The target was a Gp6-like head-tail connector protein from Brevibacterium: MADWQSKPTGAEIATLMNRADDAEAVTLASAYVDVIWEMAKEYTRGEGFSIDGLQAKPSVVSAVKLAVIRVAANPTQVKRFQVGEYSETPTVFEGFTLAELAVLNAYRKRAL

The starting binder was an antibody Fv: VH: QVQLQESGPGLVKPSQTLSLTCSFSGFSLSSSEMALGWIRQPSGKGLEWLAYILYDDDKFYNPSLKSRLTISKDTSKNQVSLKITSVTAADTAVYFCARVDQTYFDYWGQGTLVTVSS VL: DIQMTQSTSSLSASVGDRVTITCRASQRISNYLAWYQQKPGKAVKLLIYYASSLQSGVPSRFSGSGSGTDYTLTISSLQQEDFATYFCQQSEDLPATFGQGTKLEIK

The site centered on a target loop, F93 to T97, and the helix that follows it from L98 to R108, with target Y43 and R70 nearby. In the starting model, CDR-H3 lay along the junction of loop and helix, CDR-H2 covered the start of the helix, and CDR-H1 reached toward target R70. The VL loops met the target loop and extended to target Y43, N105 and R108.

Binder residues carry a VH or VL label here, and numbering is sequential along each chain rather than by an antibody scheme. Each candidate was compared with the best design so far, called the baseline. All structures and effects on binding were computed, not measured.

The first candidate, VL Y50S in CDR-L2, was a far poorer predicted binder than the starting baseline. The tyrosine had rested against target E94 and G95, and with serine the Fv could not be placed reliably. Glycine leaves the backbone exposed for a flat ring to cover, and serine was probably too small for that job.

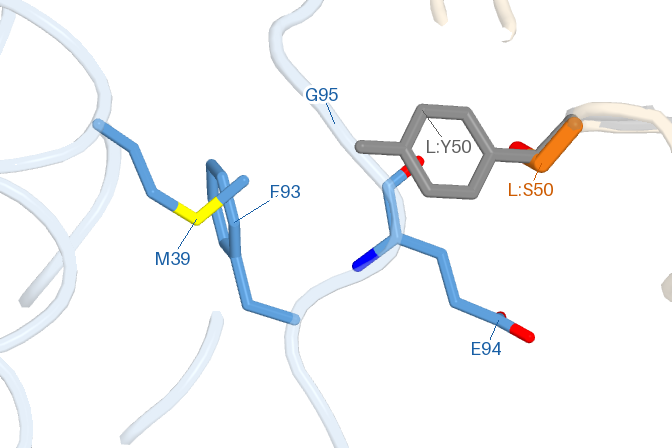
VL Y50S is overlaid on the baseline pose, with the old side chain in gray, the new one in orange, and target M39, F93, E94 and G95 in blue. In every panel, a dashed line is a polar contact in that particular model; the discussion ignores those that don't recur across predictions.

With VH V100R in CDR-H3, the modelled interaction got much weaker. Valine had made a hydrophobic contact with target L98, while the arginine variant had no dependable binding geometry. A long, charged side chain was likely hard to accommodate beside a leucine already surrounded by VH residues.

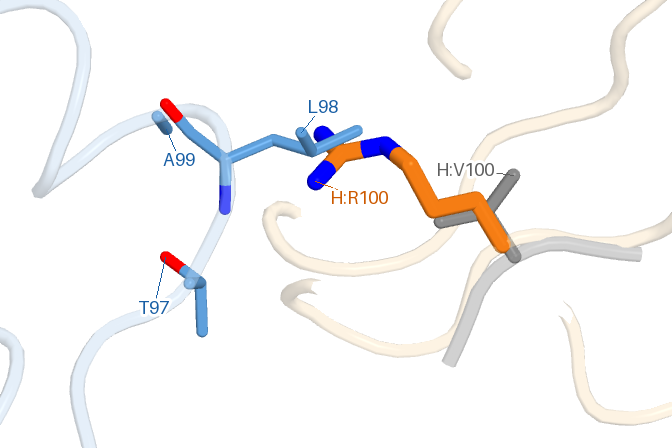
VH V100R is overlaid on the baseline pose beside target T97, L98 and A99.

VL Y50Q was strongly disfavored by the calculation. The ring's contact with target E94 and G95 gave way to an uncertain complex. Glutamine reaches farther than serine, so its similar result suggested that length and hydrogen-bonding ability could not stand in for a broad aromatic face.

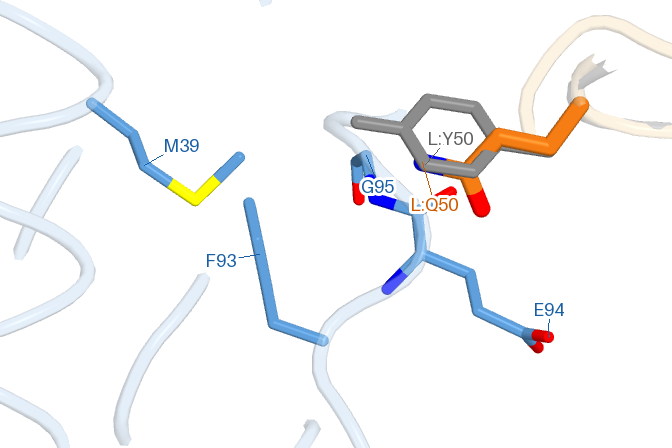
VL Y50Q is superimposed on the baseline pose near target F93, E94 and G95.

In CDR-L3, VL S91D had a large negative predicted effect. The serine had only grazed target L101, and the variant could not be positioned with confidence, so lost contacts explained little. One possibility was that aspartate put a charge in a sheltered spot near that leucine, where it had no partner.

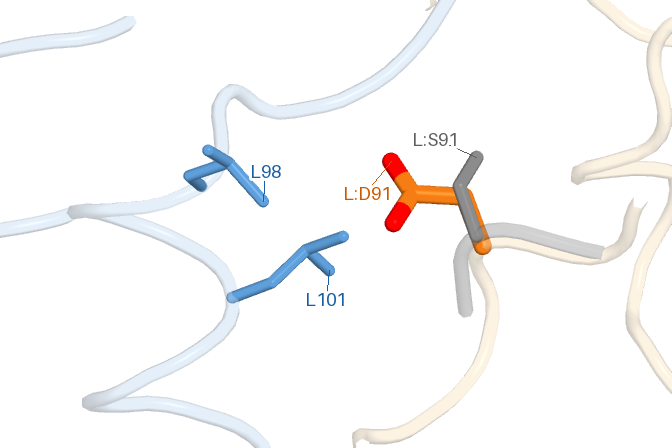
VL S91D is laid onto the baseline pose with target L98 and L101.

Farther along the same loop, VL D93N made the modelled interaction far weaker. Aspartate had formed a hydrogen bond with target N105, and no trustworthy arrangement emerged with asparagine. A carboxylate may have been the better acceptor for the target's amide, but asparagine can hydrogen-bond too, and this contact alone did not explain the size of the drop.

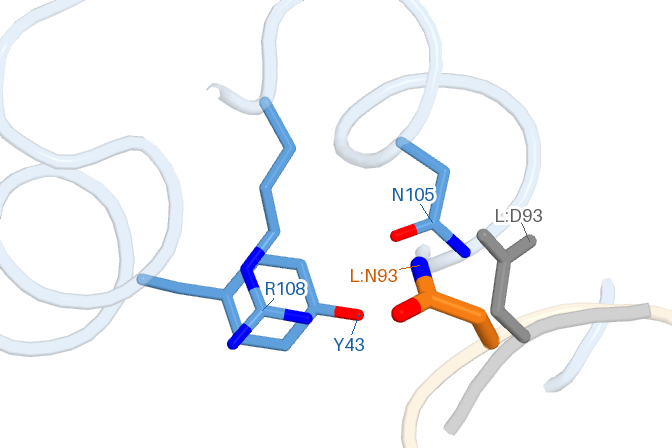
VL D93N is overlaid on the baseline pose near target Y43, N105 and R108.

The CDR-H3 mutation VH Q102W was predicted to destabilize the complex. Glutamine had hydrogen-bonded to the backbone of target E94, G95 and F96, lain against target F96 and T97, and joined its own backbone to that of target L98. The tryptophan variant's placement was uncertain. An amide can both donate and accept hydrogen bonds, and a bulky indole with only a donor probably could not reproduce that network.

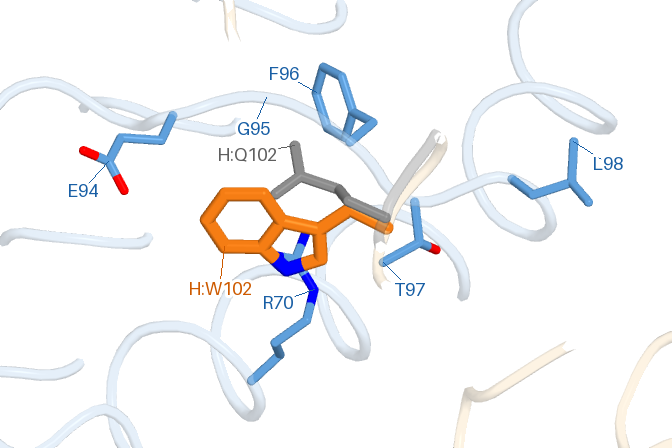
VH Q102W is shown with target R70 and the stretch from E94 to L98.

Next door, VH T103Q gave a much poorer predicted binder. Threonine had fitted against target T97 and L98, where loop turns into helix, and its replacement left the binding mode unresolved. The close approach of the two backbones there may have left room only for a compact side chain.

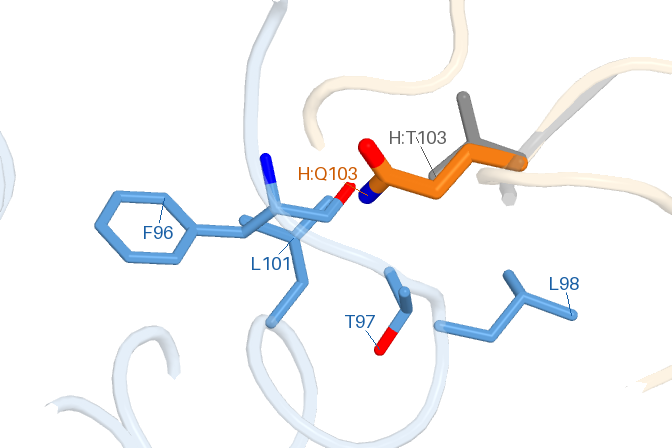
VH T103Q is superimposed on the baseline pose among target F96, T97, L98 and L101.

The predicted effect of VL Y32F, in CDR-L1, was strongly negative. Tyrosine had nestled among target Y43, G95, F96 and L101 while hydrogen-bonding to the backbone of target F96. With phenylalanine, no reliable complex emerged. Because the mutation removed only the hydroxyl, that backbone hydrogen bond was the likeliest missing ingredient.

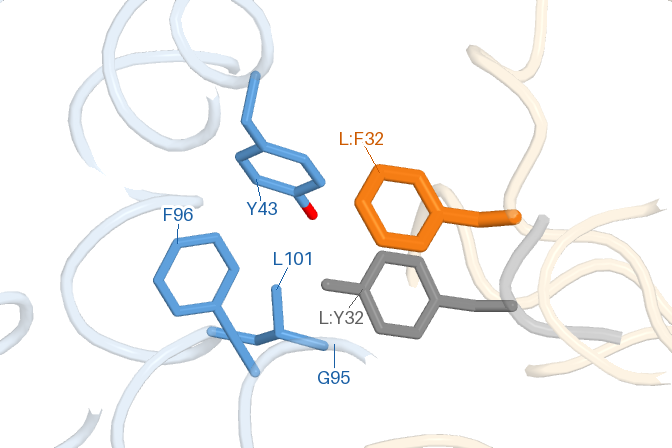
VL Y32F is shown among target Y43, G95, F96 and L101.

VL Y32I was predicted to destabilize the complex severely. Isoleucine offered neither the hydroxyl that had reached the target F96 backbone nor the ring that had touched the surrounding residues, and the Fv's position became uncertain. Together with phenylalanine, it suggested that hydrophobic bulk alone was not enough here.

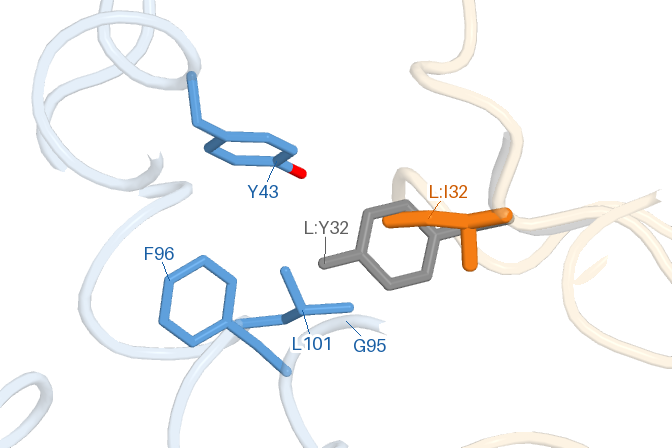
VL Y32I is laid onto the baseline pose with target Y43, G95, F96 and L101.

Back in CDR-H3, the calculation heavily disfavored VH Q102V. Valine's short, nonpolar side chain had no way to replace glutamine's hydrogen bonds to the target loop, and the model did not settle on a convincing complex. Both a larger and a smaller residue had now fared worse, which pointed to the amide and its reach as the useful features.

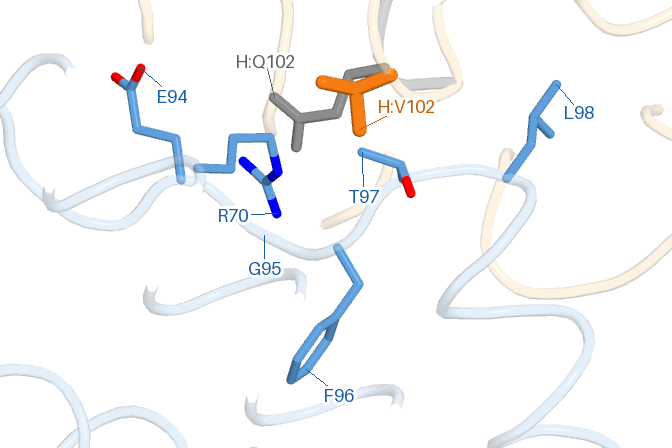
VH Q102V is overlaid on the baseline pose beside target R70 and E94 through L98.

VL E92Q, in CDR-L3, gave a better predicted binder. Glutamate had leaned against target Y43 and R108, formed a salt bridge with the arginine, and made backbone hydrogen bonds to target Y43 and N105. Glutamine kept only the packing with target Y43 and the backbone bond to target N105. Elsewhere, VL Y32 lost its contact with target Y43, while VH E33 lost both a hydrogen bond to target T97 and its closeness to the like-charged target E100.

Relief of that repulsion might have helped, but the contacts did not clearly explain the gain. The salt bridge, at least, appeared dispensable. VL E92Q was carried forward in the new baseline.

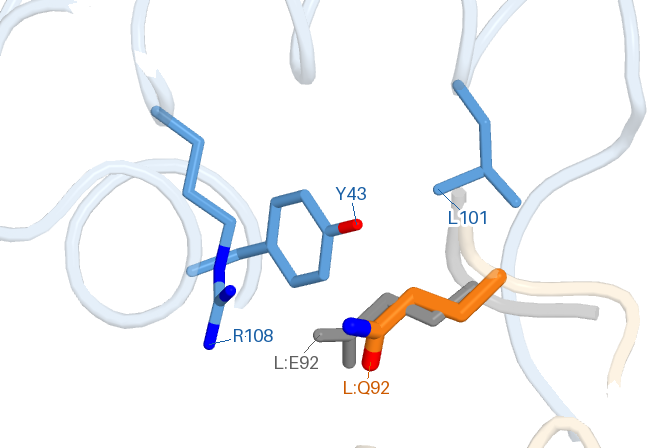
VL E92Q is shown with target Y43, L101 and R108.

When VH D101P was added in CDR-H3, the modelled interaction got stronger. Aspartate had made no consistent contact with the target, and proline only brushed target T97. VH E33, however, regained its hydrogen bond to target T97 and came up against target E100, despite their shared charge. Proline restricts the backbone, so it may have steadied CDR-H3 in a shape that suited its contacting neighbors, although removing the aspartate's charge could also have mattered. The baseline now carried both VL E92Q and VH D101P.

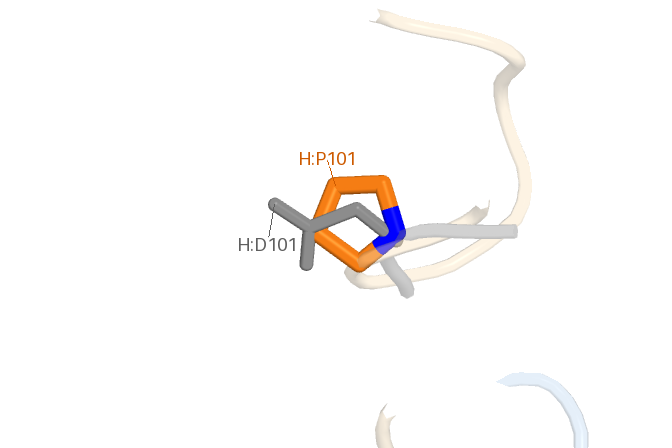
VH D101P is shown with no target residue close enough to be drawn.

Against that baseline, VL Y50H had a large negative predicted effect. Tyrosine had still been covering target E94 and G95, and the histidine variant could not be placed dependably. Histidine is aromatic but smaller and more polar, so the results at this position were consistent with a need for tyrosine's full size and shape.

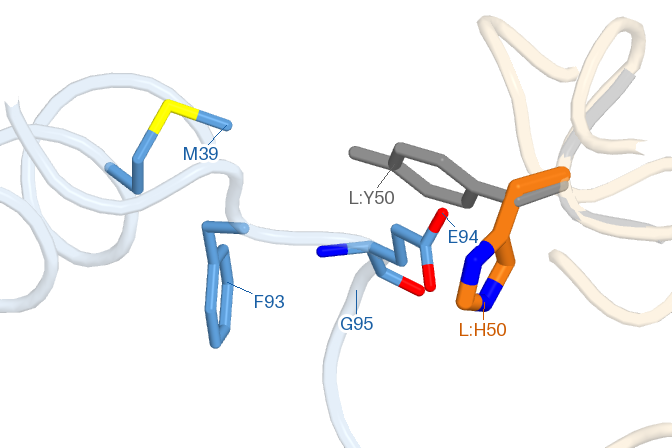
VL Y50H is superimposed on the baseline pose near target F93, E94 and G95.

VL Y32F was tried on the updated baseline and was again a far poorer predicted binder. Tyrosine had been bonded to the target F96 backbone and in contact with target Y43, G95, F96 and L101, whereas phenylalanine left the complex ill-defined. Seeing this in two backgrounds strengthened the case for the hydroxyl.

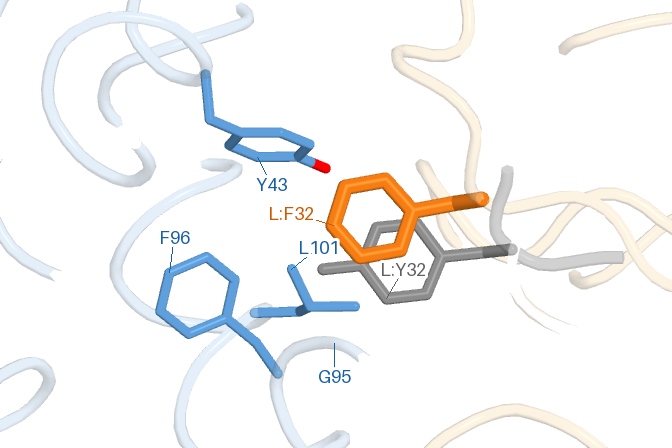
VL Y32F appears beside target Y43, G95, F96 and L101.

The candidate with VL S91I was disfavored by the calculation. Isoleucine, like serine, made only glancing contact with target L101, and across the interface VH E33 stopped packing against target E100. These small changes offered no clear explanation. Since both a charged and a larger hydrophobic replacement fared worse, the position may simply have suited a small, neutral residue.

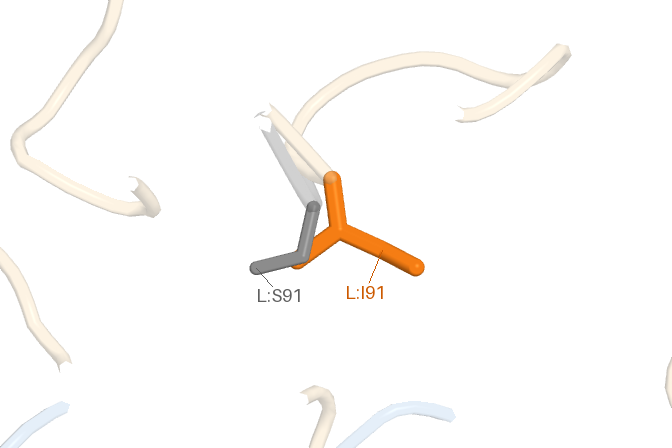
VL S91I is shown without target residues, as none is near enough to be drawn.

In CDR-H1, VH E33N weakened the modelled interaction. In the baseline, glutamate formed a salt bridge with target R70, hydrogen-bonded to target T97, and touched target L66, T97 and E100. Asparagine retained only the packing against target T97. It removed the like-charge pairing with target E100, but that apparently did not make up for the lost reach and polar bonds.

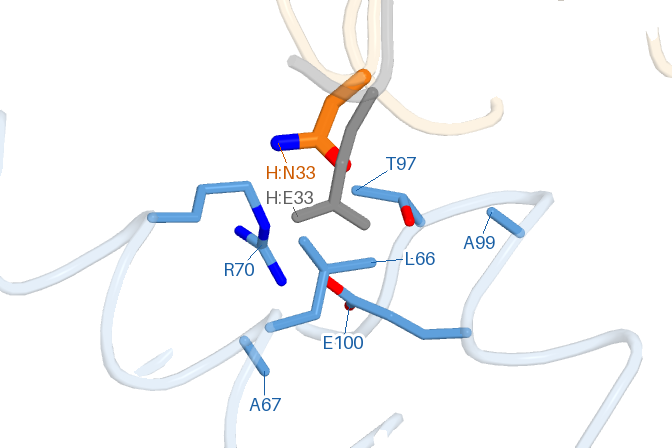
VH E33N is shown among target L66, R70, T97 and E100.

The predicted effect of VL Q92D was about neutral, and the baseline kept its glutamine. Aspartate traded the packing against target Y43 and the backbone hydrogen bond to target N105 for a backbone hydrogen bond to target Y43 and a salt bridge with target R108. The two arrangements seemed roughly equivalent. This also argued against reading the earlier VL E92Q gain as a simple benefit of removing negative charge.

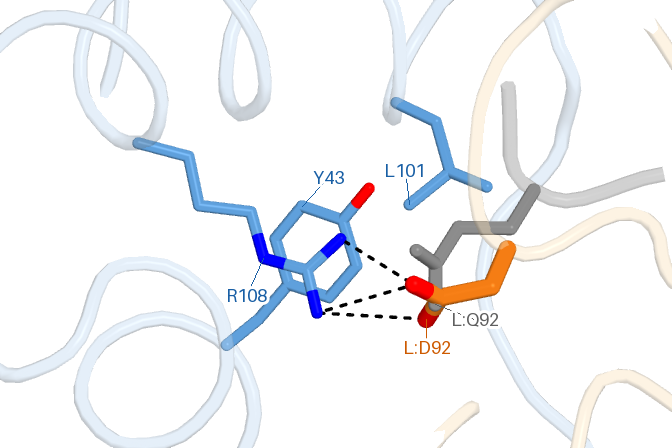
VL Q92D is shown with target Y43, L101 and R108.

VH E33A was predicted to destabilize the complex greatly. Alanine still touched target R70, but the salt bridge, the hydrogen bond to target T97 and the contacts with target L66 and E100 were gone. VH L54 also lost contact with target L98. The drop was larger than with asparagine, consistent with a position that benefited from length and polarity as well as charge.

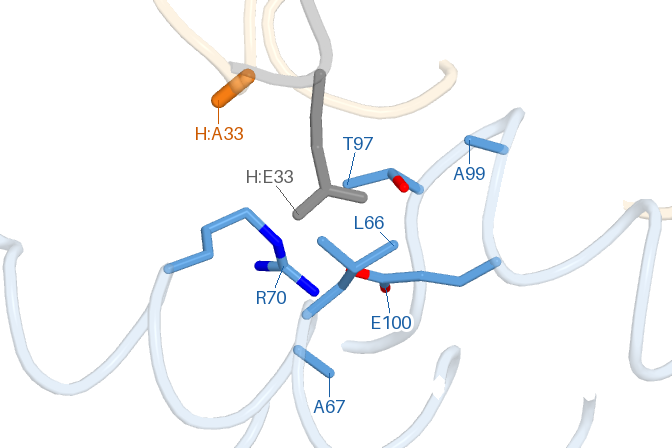
VH E33A is shown among target L66, R70, T97 and E100.

The best design overall combined VL E92Q and VH D101P. It was a far better predicted binder than the starting Fv, although confidence in its modelled interface was only moderate.

Its sequence was: VH: QVQLQESGPGLVKPSQTLSLTCSFSGFSLSSSEMALGWIRQPSGKGLEWLAYILYDDDKFYNPSLKSRLTISKDTSKNQVSLKITSVTAADTAVYFCARVPQTYFDYWGQGTLVTVSS VL: DIQMTQSTSSLSASVGDRVTITCRASQRISNYLAWYQQKPGKAVKLLIYYASSLQSGVPSRFSGSGSGTDYTLTISSLQQEDFATYFCQQSQDLPATFGQGTKLEIK

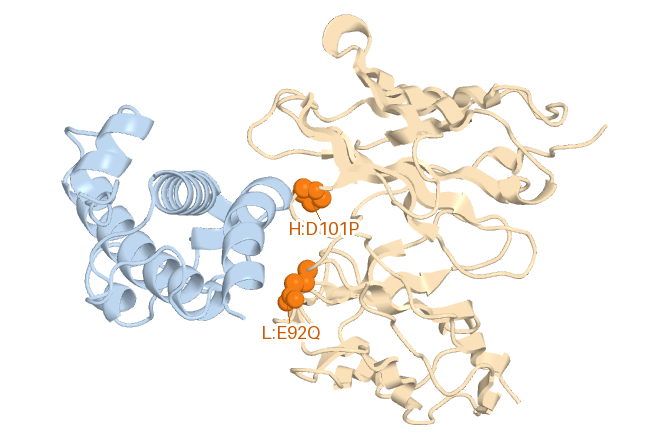
The whole final complex is shown with the target in pale blue, the binder in pale orange, and the side chains of VL Q92 and VH P101 as orange spheres.

For this target, the predictions favored a binder that engaged the exposed backbone from target E94 to F96. That meant glutamine at VH 102 for its hydrogen bonds, tyrosine with its hydroxyl at VL 32, and tyrosine at VL 50 to cover target E94 and G95. They also favored compact valine and threonine at VH 100 and 103 around target L98, and glutamate at VH 33 to reach target R70 and T97. Serine was preferred at VL 91 and aspartate at VL 93, though neither was a main contact in the final model.

The predicted gains lay beside those anchors: proline at VH 101, perhaps for loop shape, and glutamine at VL 92, where aspartate did about as well and a salt bridge to target R108 was optional. The calculations argued against trimming the tyrosines at VL 32 and 50, shortening VH E33, swapping the VH Q102 amide for a hydrophobic group, or adding bulk or charge next to target L98 and L101.